# Reshaping a minibinder for an HTH hxlR-type domain-containing protein

The target is an HTH hxlR-type domain-containing protein.

Target sequence: MDDFNKSATGRRRLKNHDCPIRDVLDRVGDAWSVLAVFKLDSGPLRFNELKRQIDGISQRMLTVTLRNLERDGLITRTVIPSTPPQVEYALTGIGQSLVIPIRALADWAAQSQPIIQQARDTYDLAVRQRQIEEPAAANEETSA

Starting binder sequence: SDEEDEEIARVFKKLKKAAMELLLENGIVEEDEDGESSPEAEFYATVLGAFYLEEYLKEKKKEKN

Folding the sequences together gives this model.
């Protein structure tokens, strides 16, 4: 939450400079950023290695994600002088500090996944039931 | 494609909402007096939603294969 900072050079940037975690949390507010940080915990990875570890991410979305993480100081991009030259991405110290809470929540997510799946199945059944009961009317309404 | 990226974003939004509901229901996070979630709660829901999204996309890949 912004504290109504009116300018980049304003006298009052964020009144809660005592809460550096809030500042970092604003930087990882999307799924791809969280997953990229988590995968880089194992060490530096090249672009295609990271893309393979994040199921479903497009090359476009990974490019945007890595650029944003680098801009925010959560990762570094390093050119390795090899033949051919190679680029590696690695967590910074701040990026590494996020892994602990992320890993704890990943463990909780694994235990909670059956509950989430049941909720999803219930939703899909309700949508399918509505389509069976009123296929023409329901389709007209949903197409609006 | 852009359409696939947008669809995945919509799925994530739903998964994050479901994650937040579970966090609240199990007392892991709290809402303030105004019914607003804290930044920590938003982070927890984002992280949980991200891993749920990864599992969703992994399962979708198996169905295609």
């Amino acid at each position: 939450m912004d504290d109504f900072n009116k300018s980049a050079t304003g006298r009052r940037r964020l009144k809660n400079h005592d809460c550096p975690i809030r500042d970092v949390l604003d930087r990882v507010g999307d799924a791809w950023s969280v997953l990229a940080v988590f995968k880089l915990d194992s060490g530096p990875l090249r672009f295609n290695e990271l893309k393979r570890q994040i199921d479903g991410i497009s090359q476009r979305m990974l490019t945007v994600t890595l650029r944003n993480l680098e801009r925010d100081g959560l990762i570094t991009r390093t050119v390795i002088p090899s033949t051919p030259p190679q680029v590696e991405y690695a967590l910074t110290g701040i990026g590494q500090s996020l892994v602990i809470p992320i890993r704890a929540l990943a463990d909780w997510a694994a235990q909670s996944q059956p509950i989430i799946q049941q909720a999803r199945d219930t939703y899909d059944l309700a949508v399918r039931q509505r389509q069976i009961e009123e296929p023409a009317a329901a389709n007209e309404e949903t197409s609006a | 494609s852009d359409e696939e990226d947008e669809e995945i974003a919509r799925v994530f939004k739903k998964l994050k909402k479901a994650a937040m509901e579970l966090l609240l229901e199990n007392g892991i996070v709290e809402e303030d007096e105004d019914g607003e979630s804290s930044p920590e709660a938003e982070f927890y829901a984002t992280v949980l939603g991200a891993f749920y999204l990864e599992e969703y996309l992994k399962e979708k890949k198996k169905e295609k294969n």

All structures and outcomes here come from computed models of the interface, not from measurements.

## 1. Asp2Ser and Ala50Gly

The starting binder is the first reference. Its Asp2 forms a salt bridge with target Arg60, and its Ala50 rests against target Ala31, Val34 and Leu35. What happens when both shrink?

Result: The modelled interface deteriorates. Ser2 has no stable partner, and Gly50 only grazes target Ala31 and Leu35. Either loss could matter, and glycine may also loosen the helix.

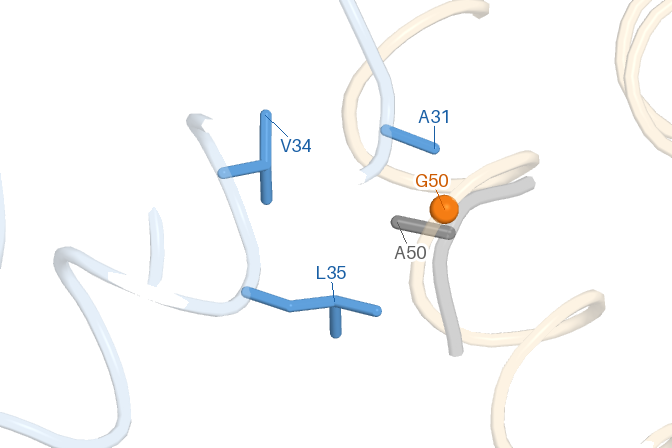
Ala50Gly beside target Ala31, Val34 and Leu35, with the old side chain gray, the new one orange and target residues blue. Only one of the repeated predictions is pictured each time, with dashes for its possible hydrogen bonds; only those that persist from model to model count as bonds in the text.

## 2. Asp5Glu and Leu15Ala

Binder Asp5 hydrogen-bonds to target Ser58 and lies against Met61, while binder Leu15 makes no lasting target contact. How do a longer acid and a shorter hydrophobic residue fare?

Result: The predicted effect is strongly negative. Glu5 keeps neither contact, suggesting that aspartate's length matters. Ala15 stays off the target but might weaken the binder's own core.

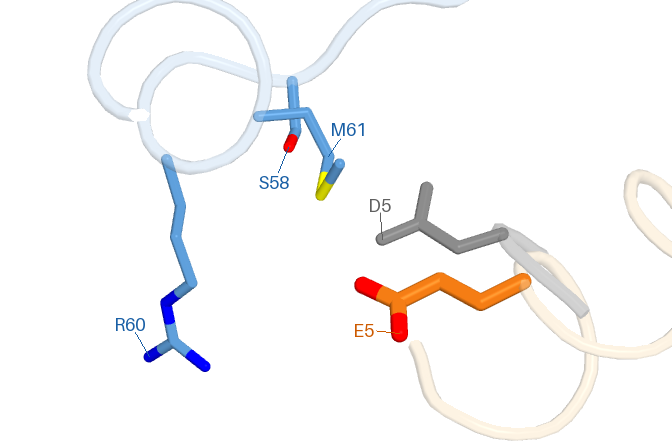
Asp5Glu with target Ser58, Arg60 and Met61.

## 3. Asp2Gln and Lys58Arg

Binder Asp2 pairs with target Arg60, and binder Lys58 brushes target Asp55. What follows from removing one charge and reshaping the other?

Result: The modelled interface holds about level, and the reference stays. Gln2 only skims target Arg60, while Arg58 forms a salt bridge with target Asp55. One ion pair may offset the other.

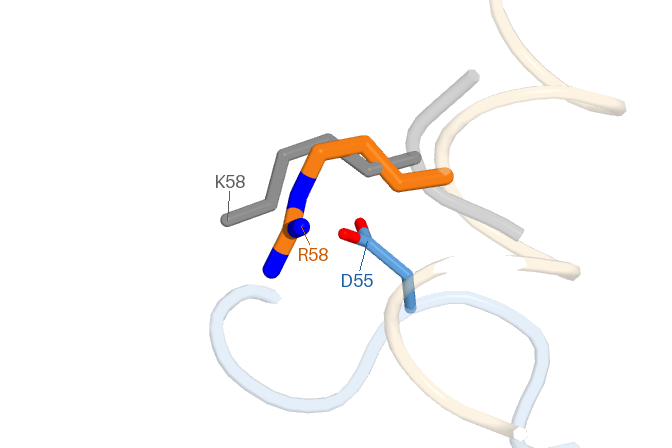
Lys58Arg beside target Asp55.

## 4. Leu57Trp and Lys61Thr

In the binder's second helix, Leu57 leans on target Trp32 and Lys61 lightly meets target Asp55. How does the target receive an indole and a short polar group here?

Result: The modelled interface deteriorates sharply, and the binder cannot be placed reliably. Crowding at target Trp32 is plausible, but there are no dependable contacts to confirm it.

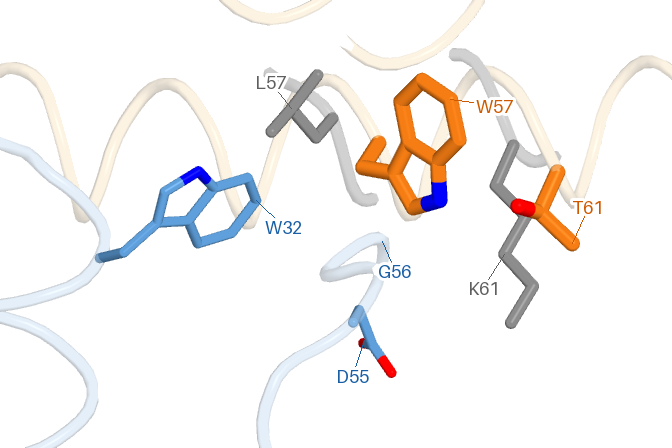
Leu57Trp and Lys61Thr with target Trp32, Asp55 and Gly56.

## 5. Leu24Ile and Tyr44Ala

Binder Leu24 has no regular target partner, whereas binder Tyr44 sits against target Leu105. What does swapping a leucine for its isomer and removing a ring do?

Result: The modelled interface improves, and this design becomes the reference. Ala44 still meets target Leu105, and Ile24 stays off the target. A smaller residue may let the helix settle more comfortably, though the contacts do not explain the gain or separate the substitutions.

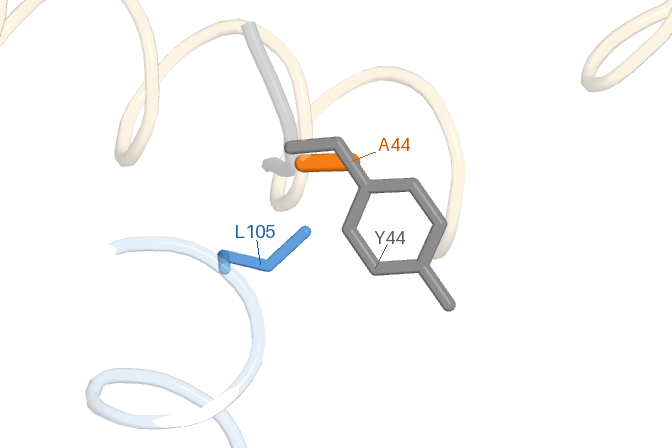
Tyr44Ala beside target Leu105.

## 6. Pro39Tyr and Phe43Asn

Binder Pro39 lies against target Arg22, and binder Phe43 nestles among target Leu25, Pro101, Ile102 and Leu105. What if one position gains an aromatic ring and the other gives one up?

Result: The predicted effect is large and negative. Tyr39 still meets target Arg22, but Asn43 retains only Leu25. Binder Asp5 also loses a salt bridge it makes with target Arg60 in the reference. A small amide probably covers the hydrophobic patch poorly.

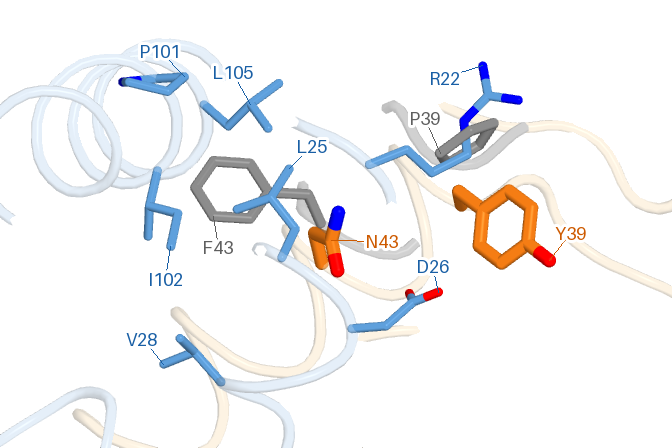
Phe43Asn and Pro39Tyr with target Arg22, Leu25, Pro101, Ile102 and Leu105.

## 7. Phe51Trp and Glu54Asp

Binder Phe51 fits among target Leu35, Phe38, Ile102 and Ala106. Binder Glu54 touches target Leu35 and forms a salt bridge with Lys39. How do a larger ring and a shorter acid compare?

Result: The modelled interface deteriorates greatly. Trp51 shifts to target Ala106, Ala109 and Ala110, apparently too large for the original pocket. Asp54 keeps target Leu35 but loses the salt bridge and sits near the like-charged Asp55. Both changes may contribute.

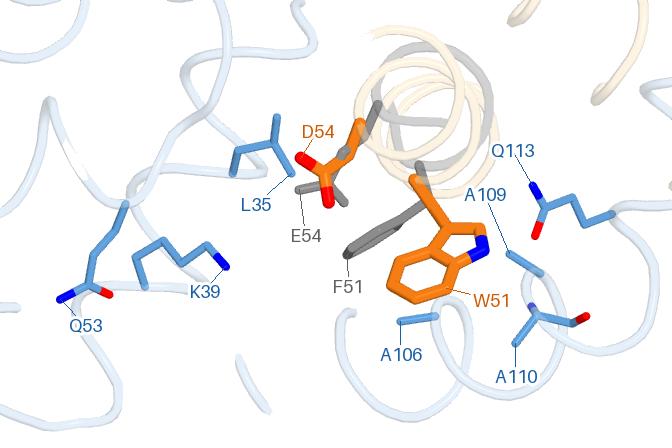
Phe51Trp and Glu54Asp with target Leu35, Lys39, Ala106, Ala109 and Ala110.

## 8. Glu42Gln and Glu63Lys

Neither Glu42 nor Glu63 of the binder engages the target consistently. Does making the binder less acidic matter?

Result: The predicted effect is negligible, and the reference stands. Neither new residue finds a lasting partner, so charge here seems unimportant to the interface.

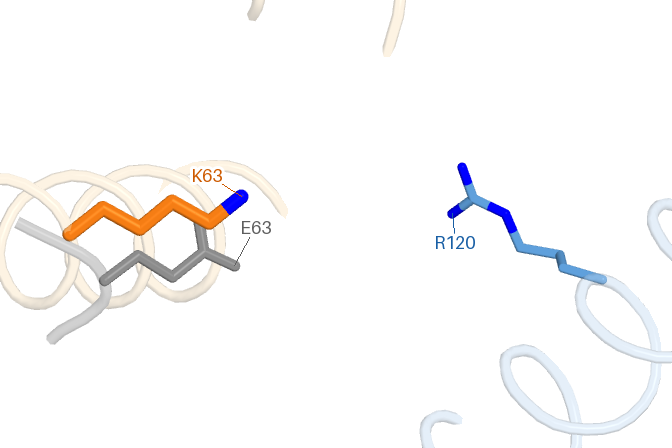
Glu63Lys with target Arg120.

## 9. Leu22Met and Leu23Lys

Binder Leu22 grazes target Trp108, Ile115 and Ile116, and binder Leu23 brushes the same tryptophan. What do a flexible hydrophobic chain and a positive charge bring?

Result: The modelled interface deteriorates markedly. Met22 settles against target Trp108 and Ile116, and Lys23 skims Trp108. However, binder Ile28 loses target Trp108, and binder Phe43 loses target Pro101. The substitutions may disturb neighbouring packing by more than methionine adds.

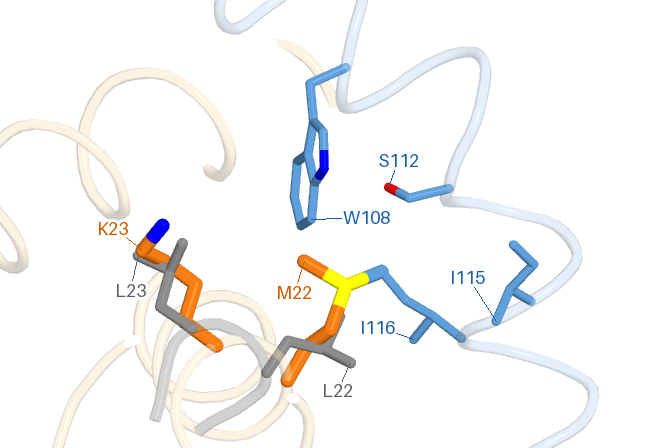
Leu22Met and Leu23Lys with target Trp108, Ile115 and Ile116.

## 10. Ser37Thr and Glu55Asp

Ser37, in the binder's loop, has no persistent target contact, and binder Glu55 just reaches target Gln113. Do these conservative substitutions register?

Result: The modelled interface is essentially unchanged, so neither is kept. Thr37 and Asp55 both lack stable target partners, suggesting that the touch on Gln113 contributes little.

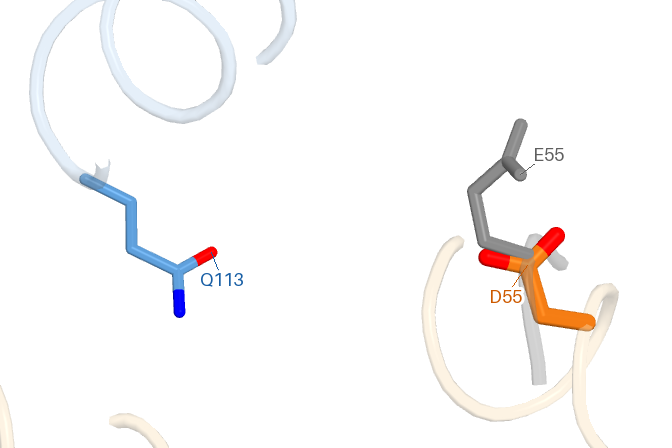
Glu55Asp with target Gln113.

## 11. Leu23Phe and Phe43Lys

Binder Leu23 skims target Trp108, while binder Phe43 covers target Leu25, Pro101, Ile102 and Leu105. What comes of a ring at the first site and a charge at the second?

Result: The predicted effect is strongly negative, with no trustworthy placement of the binder. Burying lysine in a hydrophobic patch is a likely cause, consistent with the Asn43 design, although Phe23 may share responsibility.

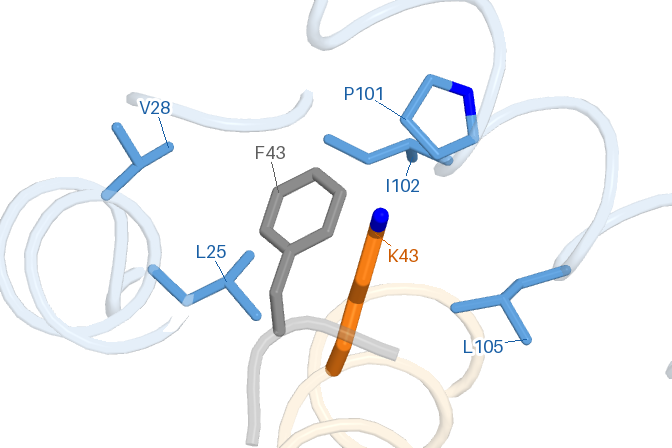
Phe43Lys with target Leu25, Pro101, Ile102 and Leu105.

## 12. Ala50Ile and Glu59Asp

Binder Ala50 faces target Ala31, Val34 and Leu35, and binder Glu59 has no regular partner. How do more hydrophobic bulk and a shorter acid affect the fit?

Result: The modelled interface deteriorates severely, and the binder's position becomes uncertain. Together with the Gly50 design, this suggests a space sized for a methyl group, though neither design changes position 50 alone.

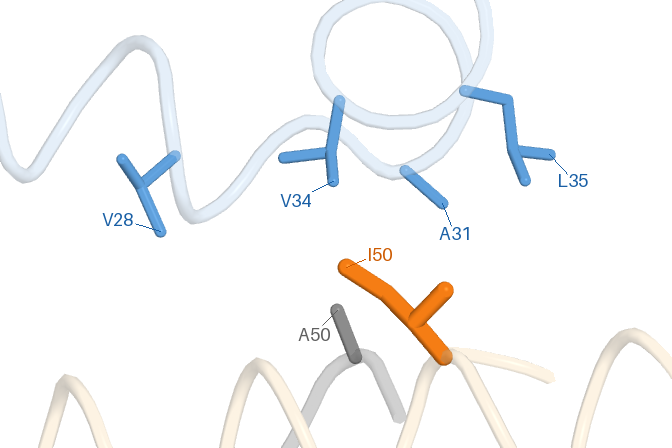
Ala50Ile with target Ala31, Val34 and Leu35.

## 13. Leu22Ile and Glu40Trp

Binder Leu22 lightly contacts target Trp108, Ile115 and Ile116, and binder Glu40 brushes target Leu25. What happens with an earlier branch in one side chain and an indole replacing the other?

Result: The predicted effect is positive, making this the new reference. Ile22 rests on target Trp108, and binder Asn26 joins it there. Trp40 grazes target Leu25, Pro101 and Leu105. Closer packing around Trp108 and extra cover for the hydrophobic patch could each help.

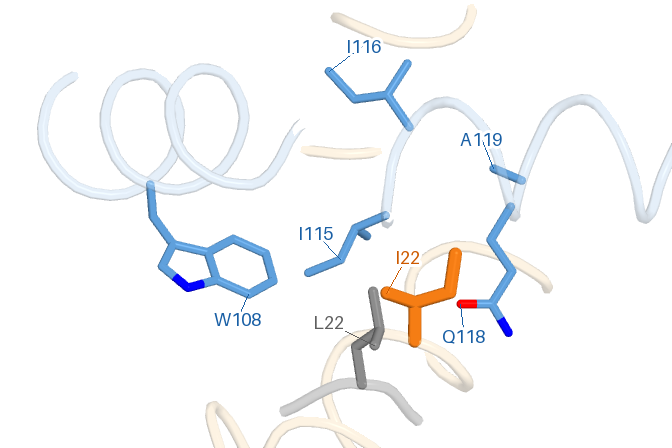
Leu22Ile with target Trp108, Ile115 and Ile116.

## 14. Ile8Asn and Ser37Thr

Binder Ile8 lies against target Trp32, while binder Ser37 has no stable partner. How does an amide fare beside that ring, alongside the loop substitution?

Result: The modelled interface deteriorates. Asn8 only skims target Trp32 and Gly56, and binder Asn26 loses target Trp108. Binder Phe12, Phe43 and Leu53 gain contacts with target Asp30, Val28 and Trp32, respectively, evidently without making up the loss. Thr37 remains unengaged and appeared harmless in design 10, so Asn8 is the likelier cause.

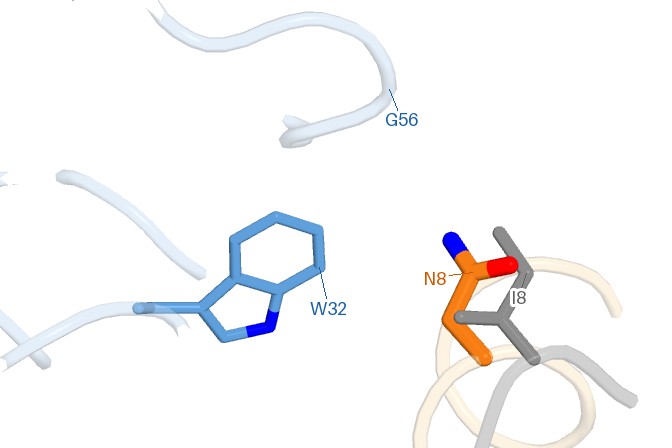
Ile8Asn with target Trp32 and Gly56.

## 15. Ile22Leu and Ala44Ile

Binder Ile22 contacts target Trp108, and binder Ala44 contacts target Leu105. What follows from restoring leucine and enlarging the alanine?

Result: A large negative effect is predicted. Leu22 meets target Ile116 instead of Trp108, and Ile44 keeps Leu105. Binder Asn26 loses target Trp108, and binder Phe43 loses target Ile102. Bulk at 44 may displace the helix, which would fit the earlier gain with Tyr44Ala, but the reversal at 22 may also count.

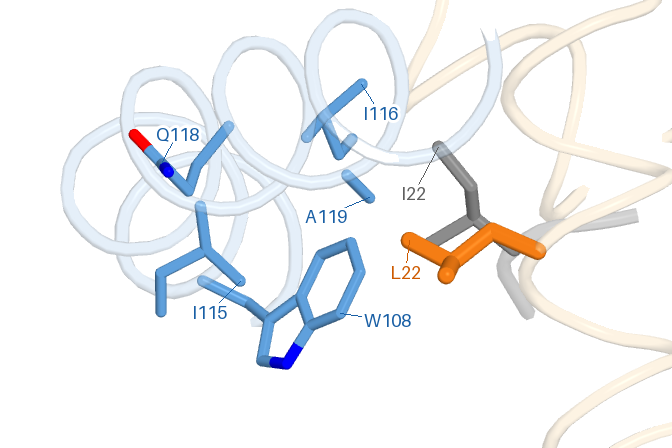
Ile22Leu with target Trp108, Ile115 and Ile116.

## 16. Ile8Asn and Pro39Asp

Binder Ile8 rests on target Trp32, and binder Pro39 on target Arg22. What happens when the same amide is paired with a new acid?

Result: The modelled interface stays roughly level, and the reference is retained. Asn8 again grazes target Trp32 and Gly56, while binder Leu53 and Leu57 move against Trp32. Asp39 forms a salt bridge with target Arg13, despite the nearby like charge of target Asp26. These gains may offset the cost of losing isoleucine.

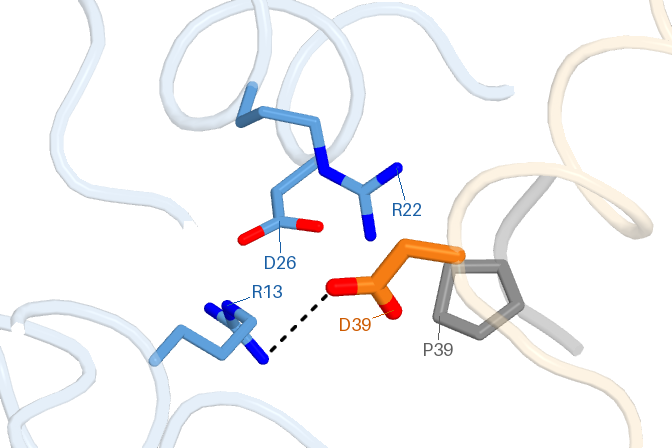
Pro39Asp with target Arg13, Arg22 and Asp26.

## The final design

The best overall is design 13, which carries Leu22Ile, Leu24Ile, Glu40Trp and Tyr44Ala. Its interface is confidently modelled and predicted to be far better than the starting one.

Final binder sequence: SDEEDEEIARVFKKLKKAAMEILIENGIVEEDEDGESSPWAEFAATVLGAFYLEEYLKEKKKEKN

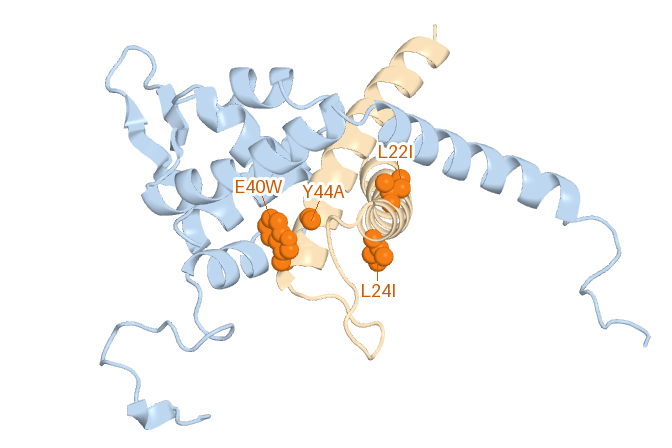
The whole final complex, with the target pale blue, the binder pale orange and side chains that differ from the start as orange spheres.

## What does this target want from a binder?

The predictions favor a closely fitted hydrophobic face on the binder's second helix, although paired substitutions leave individual preferences tentative. Phenylalanine suits position 43, against target Leu25, Leu98, Pro101, Ile102 and Leu105, and position 51, against target Leu35, Phe38, Ile102 and Ala106. Alanine suits 44 and 50. Binder Thr46, Val47, Leu48 and Tyr52 complete this face but are never varied.

The models also favor nonpolar cover for the target's tryptophans: binder Ile8 at Trp32, and binder Ile22, Leu23 and Ile28 at Trp108, joined by Asn26. Binder Trp40 accompanies an improvement but touches the target only lightly.

At the edges, the predictions favor acids of suitable reach: binder Asp5 for target Ser58, binder Glu54 for target Lys39 and, less clearly, binder Asp2 for target Arg60. Binder positions 42, 55 and 63 appear tolerant. They argue against polar or charged residues at 43, glycine at 50, and added bulk at 44, 50, 51 or 57.